# Side-chain edits in a minibinder against a nucleotidyl transferase domain

The target is a nucleotidyl transferase domain-containing protein from Gammaproteobacteria. Its site combines loops and helices from two distant parts of the chain, one near each end. The binder is a helical protein of 77 residues.

Target sequence: MRAIILVGGLGTRLQSVVPDLPKPMAPIRGKPFLAYLVDYLKLQGITSILFPVHHLREKIQDYFQDSYAGLSIDYVVETEPLGTGGAIVNALAYLPAHTAPVFVLNGDTFVKLNYRAMYAQAEKQQAPFTMALRLVQECSRYGKAIVENDRIIGFREKGGGGPGLINSGIYLIRPQVFSSFTLPKQFSIEHDFLFPYAAALRPLAFITQDYFIDIGIPEDYARAQAELCIEVGEVSEK

Starting binder sequence: QSLYDFSDDNMFLIYLILMKYLEEYGKLNLDDFLEFAKKYLDEGLYEDFKDYIENEVEDEDDFLRRIREYFIAFMNQ

Structure prediction before any mutation:
Amino acid sequence: MRAIILVGGLGTRLQSVVPDLPKPMAPIRGKPFLAYLVDYLKLQGITSILFPVHHLREKIQDYFQDSYAGLSIDYVVETEPLGTGGAIVNALAYLPAHTAPVFVLNGDTFVKLNYRAMYAQAEKQQAPFTMALRLVQECSRYGKAIVENDRIIGFREKGGGGPGLINSGIYLIRPQVFSSFTLPKQFSIEHDFLFPYAAALRPLAFITQDYFIDIGIPEDYARAQAELCIEVGEVSEK
Amino acid sequence: QSLYDFSDDNMFLIYLILMKYLEEYGKLNLDDFLEFAKKYLDEGLYEDFKDYIENEVEDEDDFLRRIREYFIAFMNQ
Repeated sequence: MRAIILVGGLGTRLQSVVPDLPKPMAPIRGKPFLAYLVDYLKLQGITSILFPVHHLREKIQDYFQDSYAGLSIDYVVETEPLGTGGAIVNALAYLPAHTAPVFVLNGDTFVKLNYRAMYAQAEKQQAPFTMALRLVQECSRYGKAIVENDRIIGFREKGGGGPGLINSGIYLIRPQVFSSFTLPKQFSIEHDFLFPYAAALRPLAFITQDYFIDIGIPEDYARAQAELCIEVGEVSEK
Repeated sequence: QSLYDFSDDNMFLIYLILMKYLEEYGKLNLDDFLEFAKKYLDEGLYEDFKDYIENEVEDEDDFLRRIREYFIAFMNQ
């Protein structure tokens, strides 16, 4: 199985105040968060990773090089801002036509997802686009997915409160899925694609309550210092 | 006494708290930031960070400059 891991910068509007750091490279017990994520993907059967990057000498590229822990590591250099959707489409265009479904995920979040089960369900349903959804108890600050018969038919705006299904940022995508849509070069995967086209796309819902870390949240980053090594099953390597 | 006396893990935690603070309040006030950070830092780290701010940092601009310098150096390793 293949994965594209989005490692693009966040919080750029604050860059004049503090530098925009690659959060995926934030240390967890001295090891990059992204390395724990990649180690878990290896255990889940991922063998090839593609990183969209803005610069060839990024800290991510220095750490993983062209191979890491037996995984093949490749990079797609982005010469202009593409947004999350543009980055995905550009990275998928690097792959051969009719490539098997490719996982797409963010490098600053960890879900202890069963990737094999998600892949098997998507293949069984012949779904060209599958989304892992997190069941959460309070989603007033998030958009909720609307699901009918295991398919996402739309999203509700934030502010509703109570339990709901939220986007995990983990997708399984057949590369050709975007060819049925007219999309700008730079776009958001959520705001410019998923939200307006959910009814036409009907993504397959893969629902989880698995362990979750968002290292952009200070409580999660602190909690990961004790938890992430155990959840991934890693012995600390230095 | 410098930011290099803190571990990289602790410096990233402080960075994340600072980013969260600035997104919520827009402008840095060191006393308000220390109170905000207290709920995310363990007692030992909080006291060490508080001592650093009170003894080594002149004002908000000086703190932000020190943070930028630390992470520029980190990125160039």

The structures and outcomes described here are all computed, and none has been measured.

At the start, the binder's first helix runs across target L21, A26 and P27 and the region from G216 to Q225. Its fourth helix meets target V17, L21, P22 and K59. Each trial modifies the leading design at that point, called the parent, and is compared with it.

## Trial 1

The edits are E to Y at position 23 and M to F at position 75. The modelled interface deteriorates, and the parent is kept. Binder Y23 rests against target R13, which the glutamate only grazed. Binder F75 retains the methionine's contacts with target L21 and P22 and also reaches K59, hydrogen bonding to its backbone. Binder F74, however, loses its packing against that lysine, so the new ring may merely displace a useful neighbor.

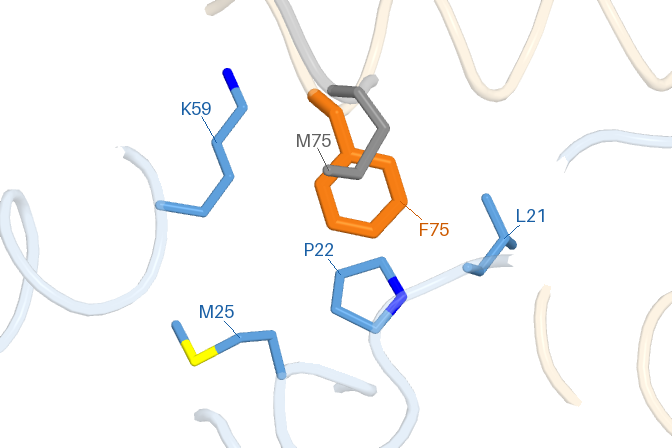
M to F at position 75 beside target L21, P22, M25 and K59, with the old side chain gray, the new one orange and target residues blue, as in every close-up. These views use one predicted model apiece and draw its polar contacts as dashes; some don't hold up in repeat predictions, and the text doesn't count them.

## Trial 2

With L to F at position 64 and F to Y at position 74, the variant comes out behind in the prediction and is dropped. Binder F64 extends from target V17 to V18. Binder Y74 still lies against target K59 but loses the hydrogen bond to its backbone. That loss may contribute, although the two edits cannot be separated.

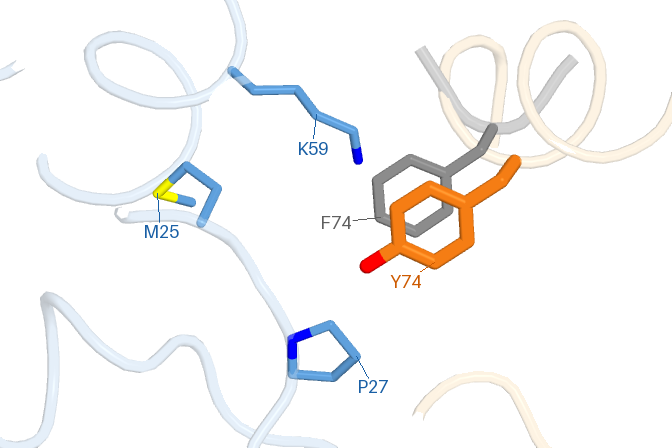
F to Y at position 74, with target M25, P27 and K59.

## Trial 3

This trial combines D to V at position 9, L to V at position 13 and F to Q at position 74. It is strongly disfavored by the calculation, and the parent stays. Binder V9 keeps target Q225 but loses P27 and the aspartate's hydrogen bond to the R29 backbone. The shorter binder V13 holds target Y221 while giving up P218 and A222. Binder Q74 preserves the backbone hydrogen bond to target K59 without the ring's packing. Together, the edits appear to strip away too much nonpolar contact.

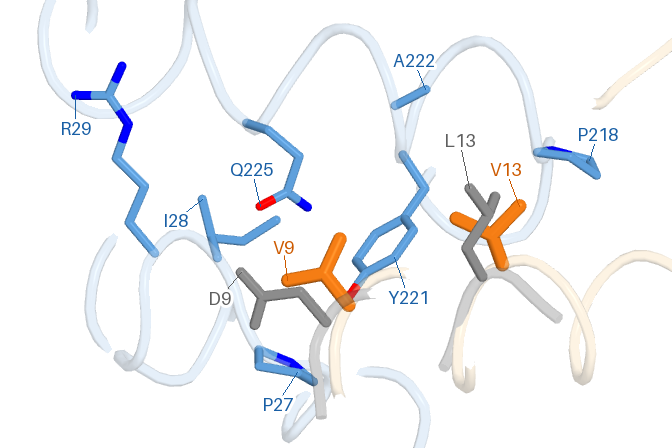
D to V at position 9 and L to V at position 13, with target P27, R29, P218, Y221, A222 and Q225.

## Trial 4

The edits are D to E at position 9, E to Y at position 23 and L to W at position 64. The variant falls far behind in the prediction and is discarded. In the parent, binder D9 meets target P27, R29 and Q225, and binder L64 covers target V17. All the replacements are larger, so crowding is conceivable, but the variant cannot be placed reliably enough to tell.

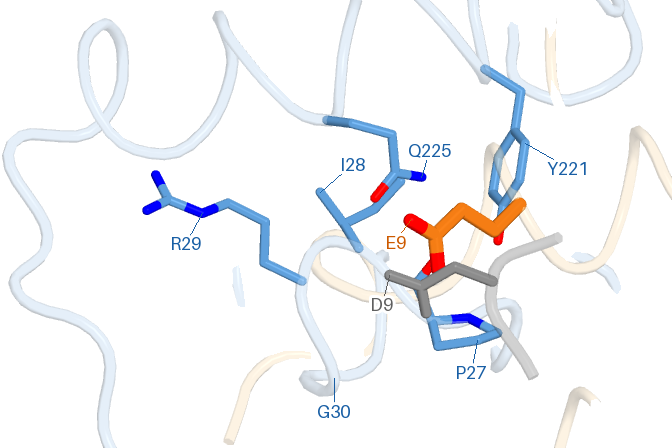
D to E at position 9, laid onto the parent's pose, with target P27, R29, G30, Y221 and Q225.

## Trial 5

After L to V at position 16, E to K at position 23 and Y to Q at position 40, the modelled interface deteriorates sharply. The parent remains. Its L16 lies against target K23, G216 and Y221, and its Y40 against target P218 and E219. Shortening the leucine and removing the ring could weaken both patches, while the new lysine brings positive charge near target R13. These are conjectures, since the variant's placement is uncertain.

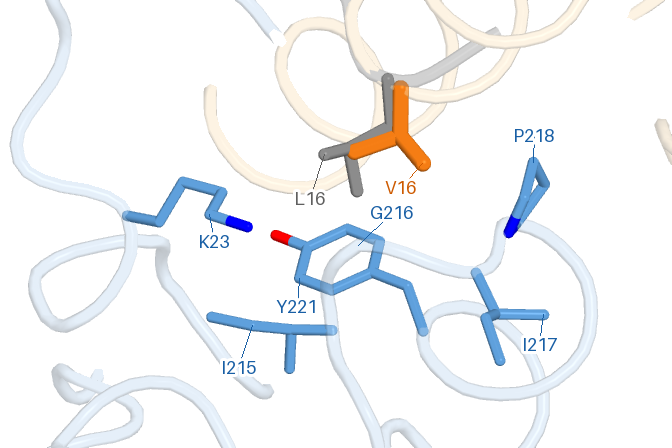
L to V at position 16, with target K23, I215, G216, P218 and Y221.

## Trial 6

The pairing of L to V at position 13 with R to I at position 68 is heavily disfavored by the calculation and is not retained. No dependable binding geometry emerges. In the parent, binder R68 lies along target P19 and hydrogen bonds to the V17 backbone, which an isoleucine side chain cannot do. Valine at binder position 13 also appears in trial 3, suggesting that leucine's reach matters, though it is never changed alone.

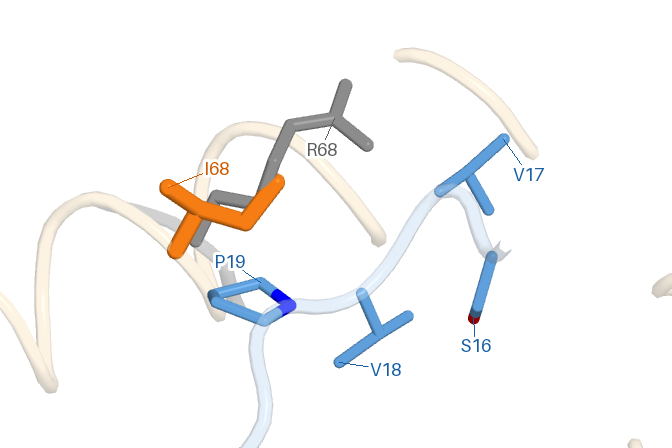
R to I at position 68, with target S16, V17, V18 and P19.

## Trial 7

The edits are F to Y at position 12, I to F at position 67 and F to L at position 71. This variant comes out behind in the prediction, leaving the parent in place. Binder Y12 has the same partners as the phenylalanine: target L21, A26, P27 and Y221. Binder position 67 still only brushes target V18, and binder L71 adds target P19 to L21. Nearby, binder F74 shifts from target K59 toward L21 and P27, and binder M75 leaves target P22. This rearrangement, or a hydroxyl in nonpolar surroundings, may account for the decline.

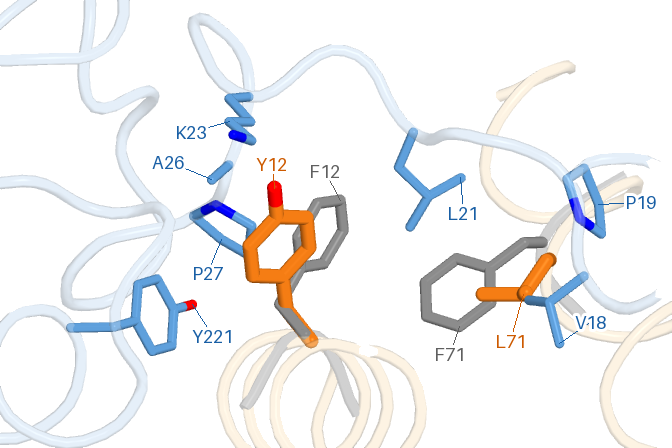
F to Y at position 12 and F to L at position 71, with target V18, P19, L21, A26, P27 and Y221.

## Trial 8

With L to F at position 16 and K to E at position 20, the modelled interface improves, and the variant becomes the parent. Binder F16 keeps the leucine's contacts with target K23, G216 and Y221 and adds A26 and I215. The broad ring plausibly fills the space between the two segments of the site more completely. Binder E20 touches target P218 as the lysine did, but an effect of the charge reversal cannot be excluded.

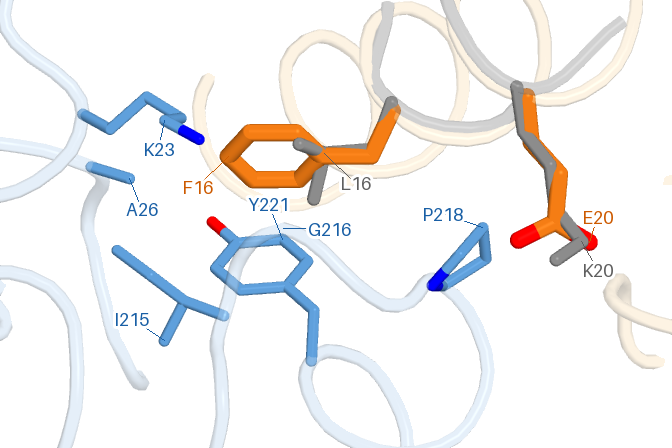
L to F at position 16 and K to E at position 20, with target K23, A26, I215, G216, P218 and Y221.

## Trial 9

The edits are M to Q at position 19, G to E at position 44 and D to S at position 59. The calculation favors this variant, and all three are carried forward. Binder Q19 trades the methionine's contacts with target L14 and V18 for contact with T12 and a hydrogen bond to K23. Binder F71 gains target V18, while binder D9 lets go of target R29 and Q225. The amide may suit this partly polar edge. Binder positions 44 and 59 make no lasting target contact but could act through the fold.

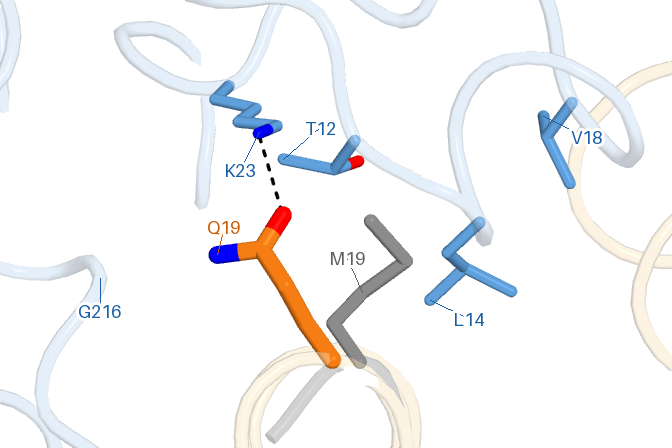
M to Q at position 19, with target T12, L14, V18, K23 and G216.

## Trial 10

The variant with D to A at position 9 and F to W at position 74 comes out ahead in the prediction and replaces the parent. Binder W74 retains the packing and backbone hydrogen bond at target K59 and spreads onto L21, P22 and M25. The large indole seems well matched to this nonpolar patch. Binder A9 only skims target P27, Y221 and Q225, although removing the aspartate's charge beside the proline may also help.

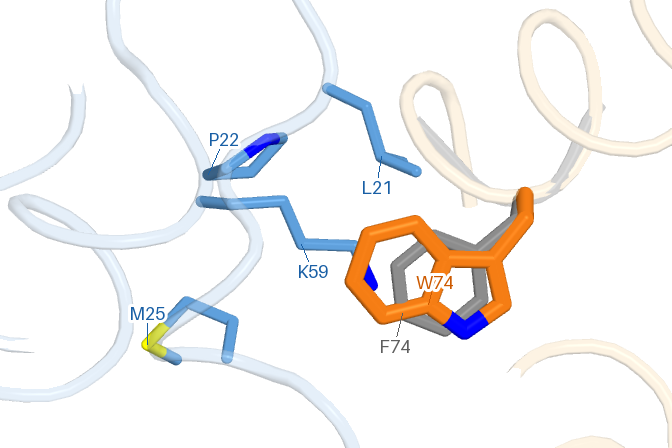
F to W at position 74, with target L21, P22, M25 and K59.

## Trial 11

The edits are F to L at position 12 and F to I at position 16. The modelled interface deteriorates, so both phenylalanines stay. Binder L12 no longer reaches target L21. Binder I16 picks up target P218 but loses K23, A26 and I215. Both replacements are hydrophobic, which suggests that size and shape matter here as well.

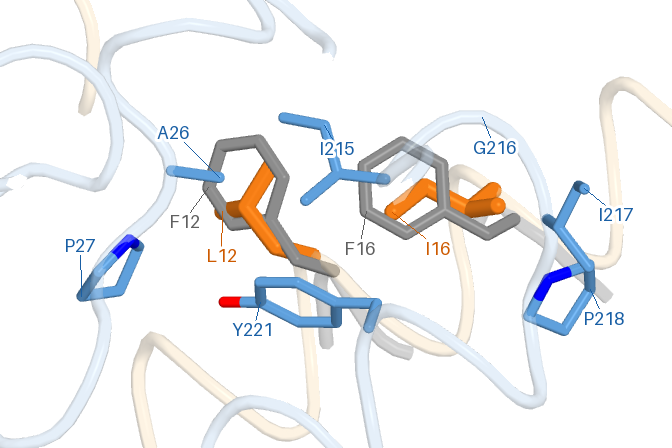
F to L at position 12 and F to I at position 16, with target A26, P27, I215, G216, P218 and Y221.

## Trial 12

Combining A to G at position 9 with F to L at position 12 puts the variant far behind in the prediction, and it is set aside. Its position on the target is too uncertain to assign contacts. Glycine may destabilize the binder's first helix, compounding the loss of the ring that sits among target L21, A26, P27 and Y221.

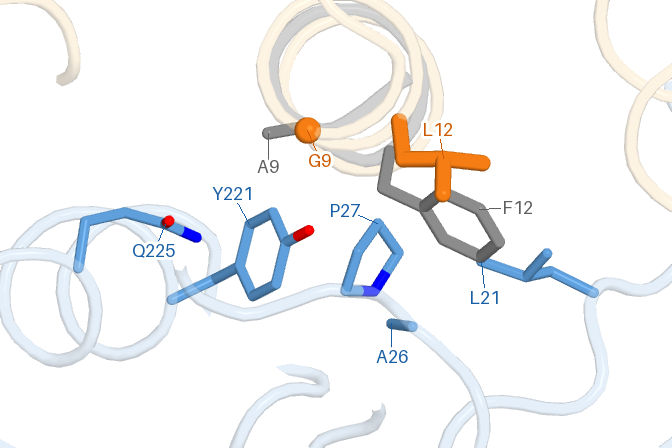
A to G at position 9 and F to L at position 12, with target L21, A26, P27, Y221 and Q225.

## Trial 13

The edits are Q to E at position 19, D to E at position 61 and M to L at position 75. The prediction is essentially unchanged, and the parent is kept. In this parent, binder Q19 hydrogen bonds to the target V17 backbone, whereas E19 hydrogen bonds to target S16 and forms a salt bridge with K23. Binder L75 keeps target P22 but loses L21, and binder position 61 has no persistent target partner. The salt bridge may be offset by lost packing or by the cost of desolvating the charges.

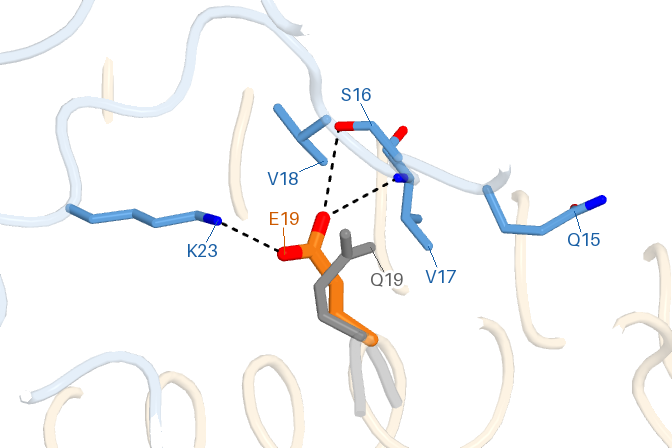
Q to E at position 19, with target Q15, S16, V17, V18 and K23.

## Trial 14

With Y to W at position 15 and E to D at position 23, the calculation shows no real preference, so the parent stands. Binder Y15 contacts target V17, V18 and L21 and hydrogen bonds to S16 and the V18 backbone. Binder W15 gives up those bonds and V17 but reaches target L14, as binder L18 and Q19 now do. Binder D23 just grazes target R13. New packing seems roughly to balance the lost interactions.

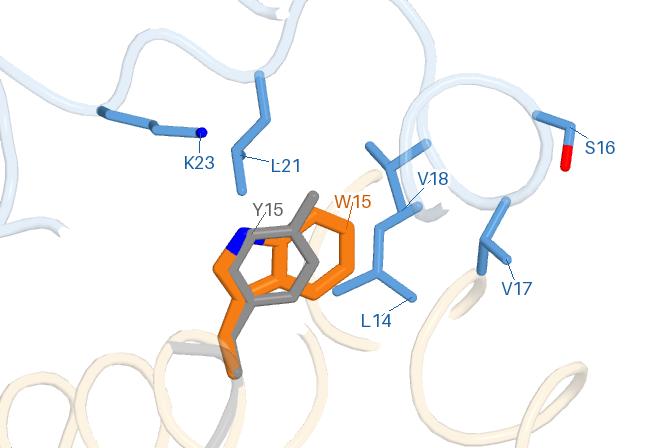
Y to W at position 15, with target L14, S16, V17, V18, L21 and K23.

## Trial 15

The edits are F to Y at position 12, L to I at position 18 and F to L at position 71. The modelled interface deteriorates greatly, and none is adopted. Binder Y12 keeps the phenylalanine's partners and adds a hydrogen bond to the target P22 backbone. However, binder I18 loses target V17, and binder L71 exchanges target V18 for P19. Binder R68 loses its bond to target V17, binder W74 leaves target M25, and binder M75 leaves target P22. As in trial 7, which shares the edits at positions 12 and 71, the fourth helix appears to seat less well.

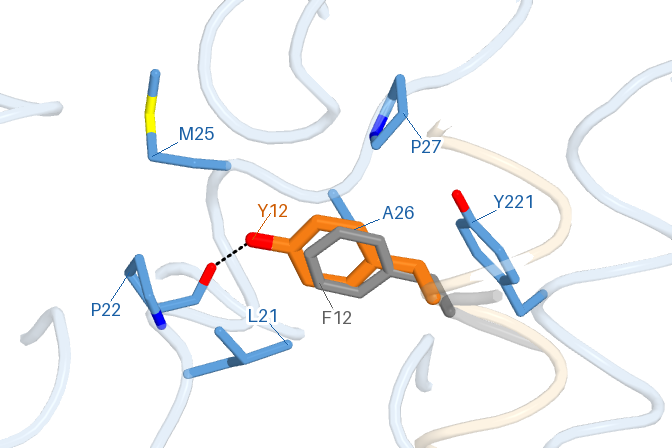
F to Y at position 12, with target L21, P22, M25, A26, P27 and Y221.

## What the predictions favor

The best design overall comes from trial 10 and includes the edits of trials 8 and 9. It is far ahead of the starting binder in the prediction, and its interface is modelled with confidence.

Final binder sequence: QSLYDFSDANMFLIYFILQEYLEEYGKLNLDDFLEFAKKYLDEELYEDFKDYIENEVESEDDFLRRIREYFIAWMNQ

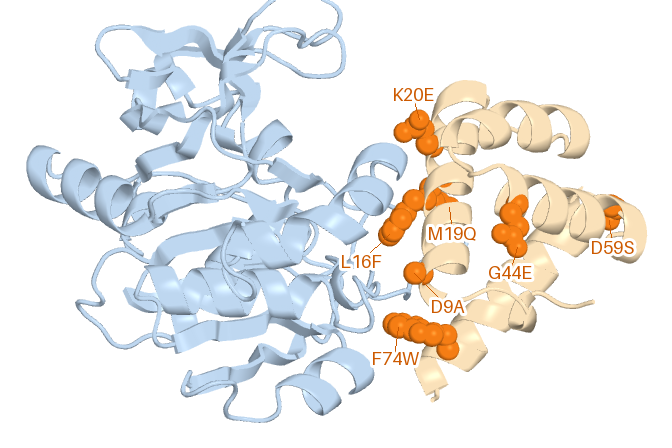
The whole final complex, with the target pale blue, the binder pale orange and side chains that differ from the start as orange spheres.

Because edits always come in groups, preferences at single positions are inferences. The predictions favor an aromatic center: binder F12 against target L21, A26, P27 and Y221, and binder F16 bridging target K23 and A26 to I215, G216 and Y221. Binder L13, I17 and Y40 supply nonpolar cover around target P218. On the fourth helix, they favor tryptophan at position 74 across target L21, P22, M25 and K59, supported by binder F71 and M75.

Along the target loop from S16 to V18, the favored design mixes packing from binder Y15, L18 and L64 with hydrogen bonds from binder Y15, Q19 and R68. There is some latitude, since variants with binder W15 or E19 hold level. Alanine suffices at binder position 9.

Changes to avoid, judging from the disfavored combinations, include smaller side chains at binder positions 12, 13, 16 and 71, tyrosine at 12, glycine at 9 and loss of the arginine at 68. Added bulk at binder positions 23, 64 and 75 also occurs only in disfavored variants. Larger side chains fare best in the predictions where they extend onto nonpolar target surface while preserving their neighbors' contacts.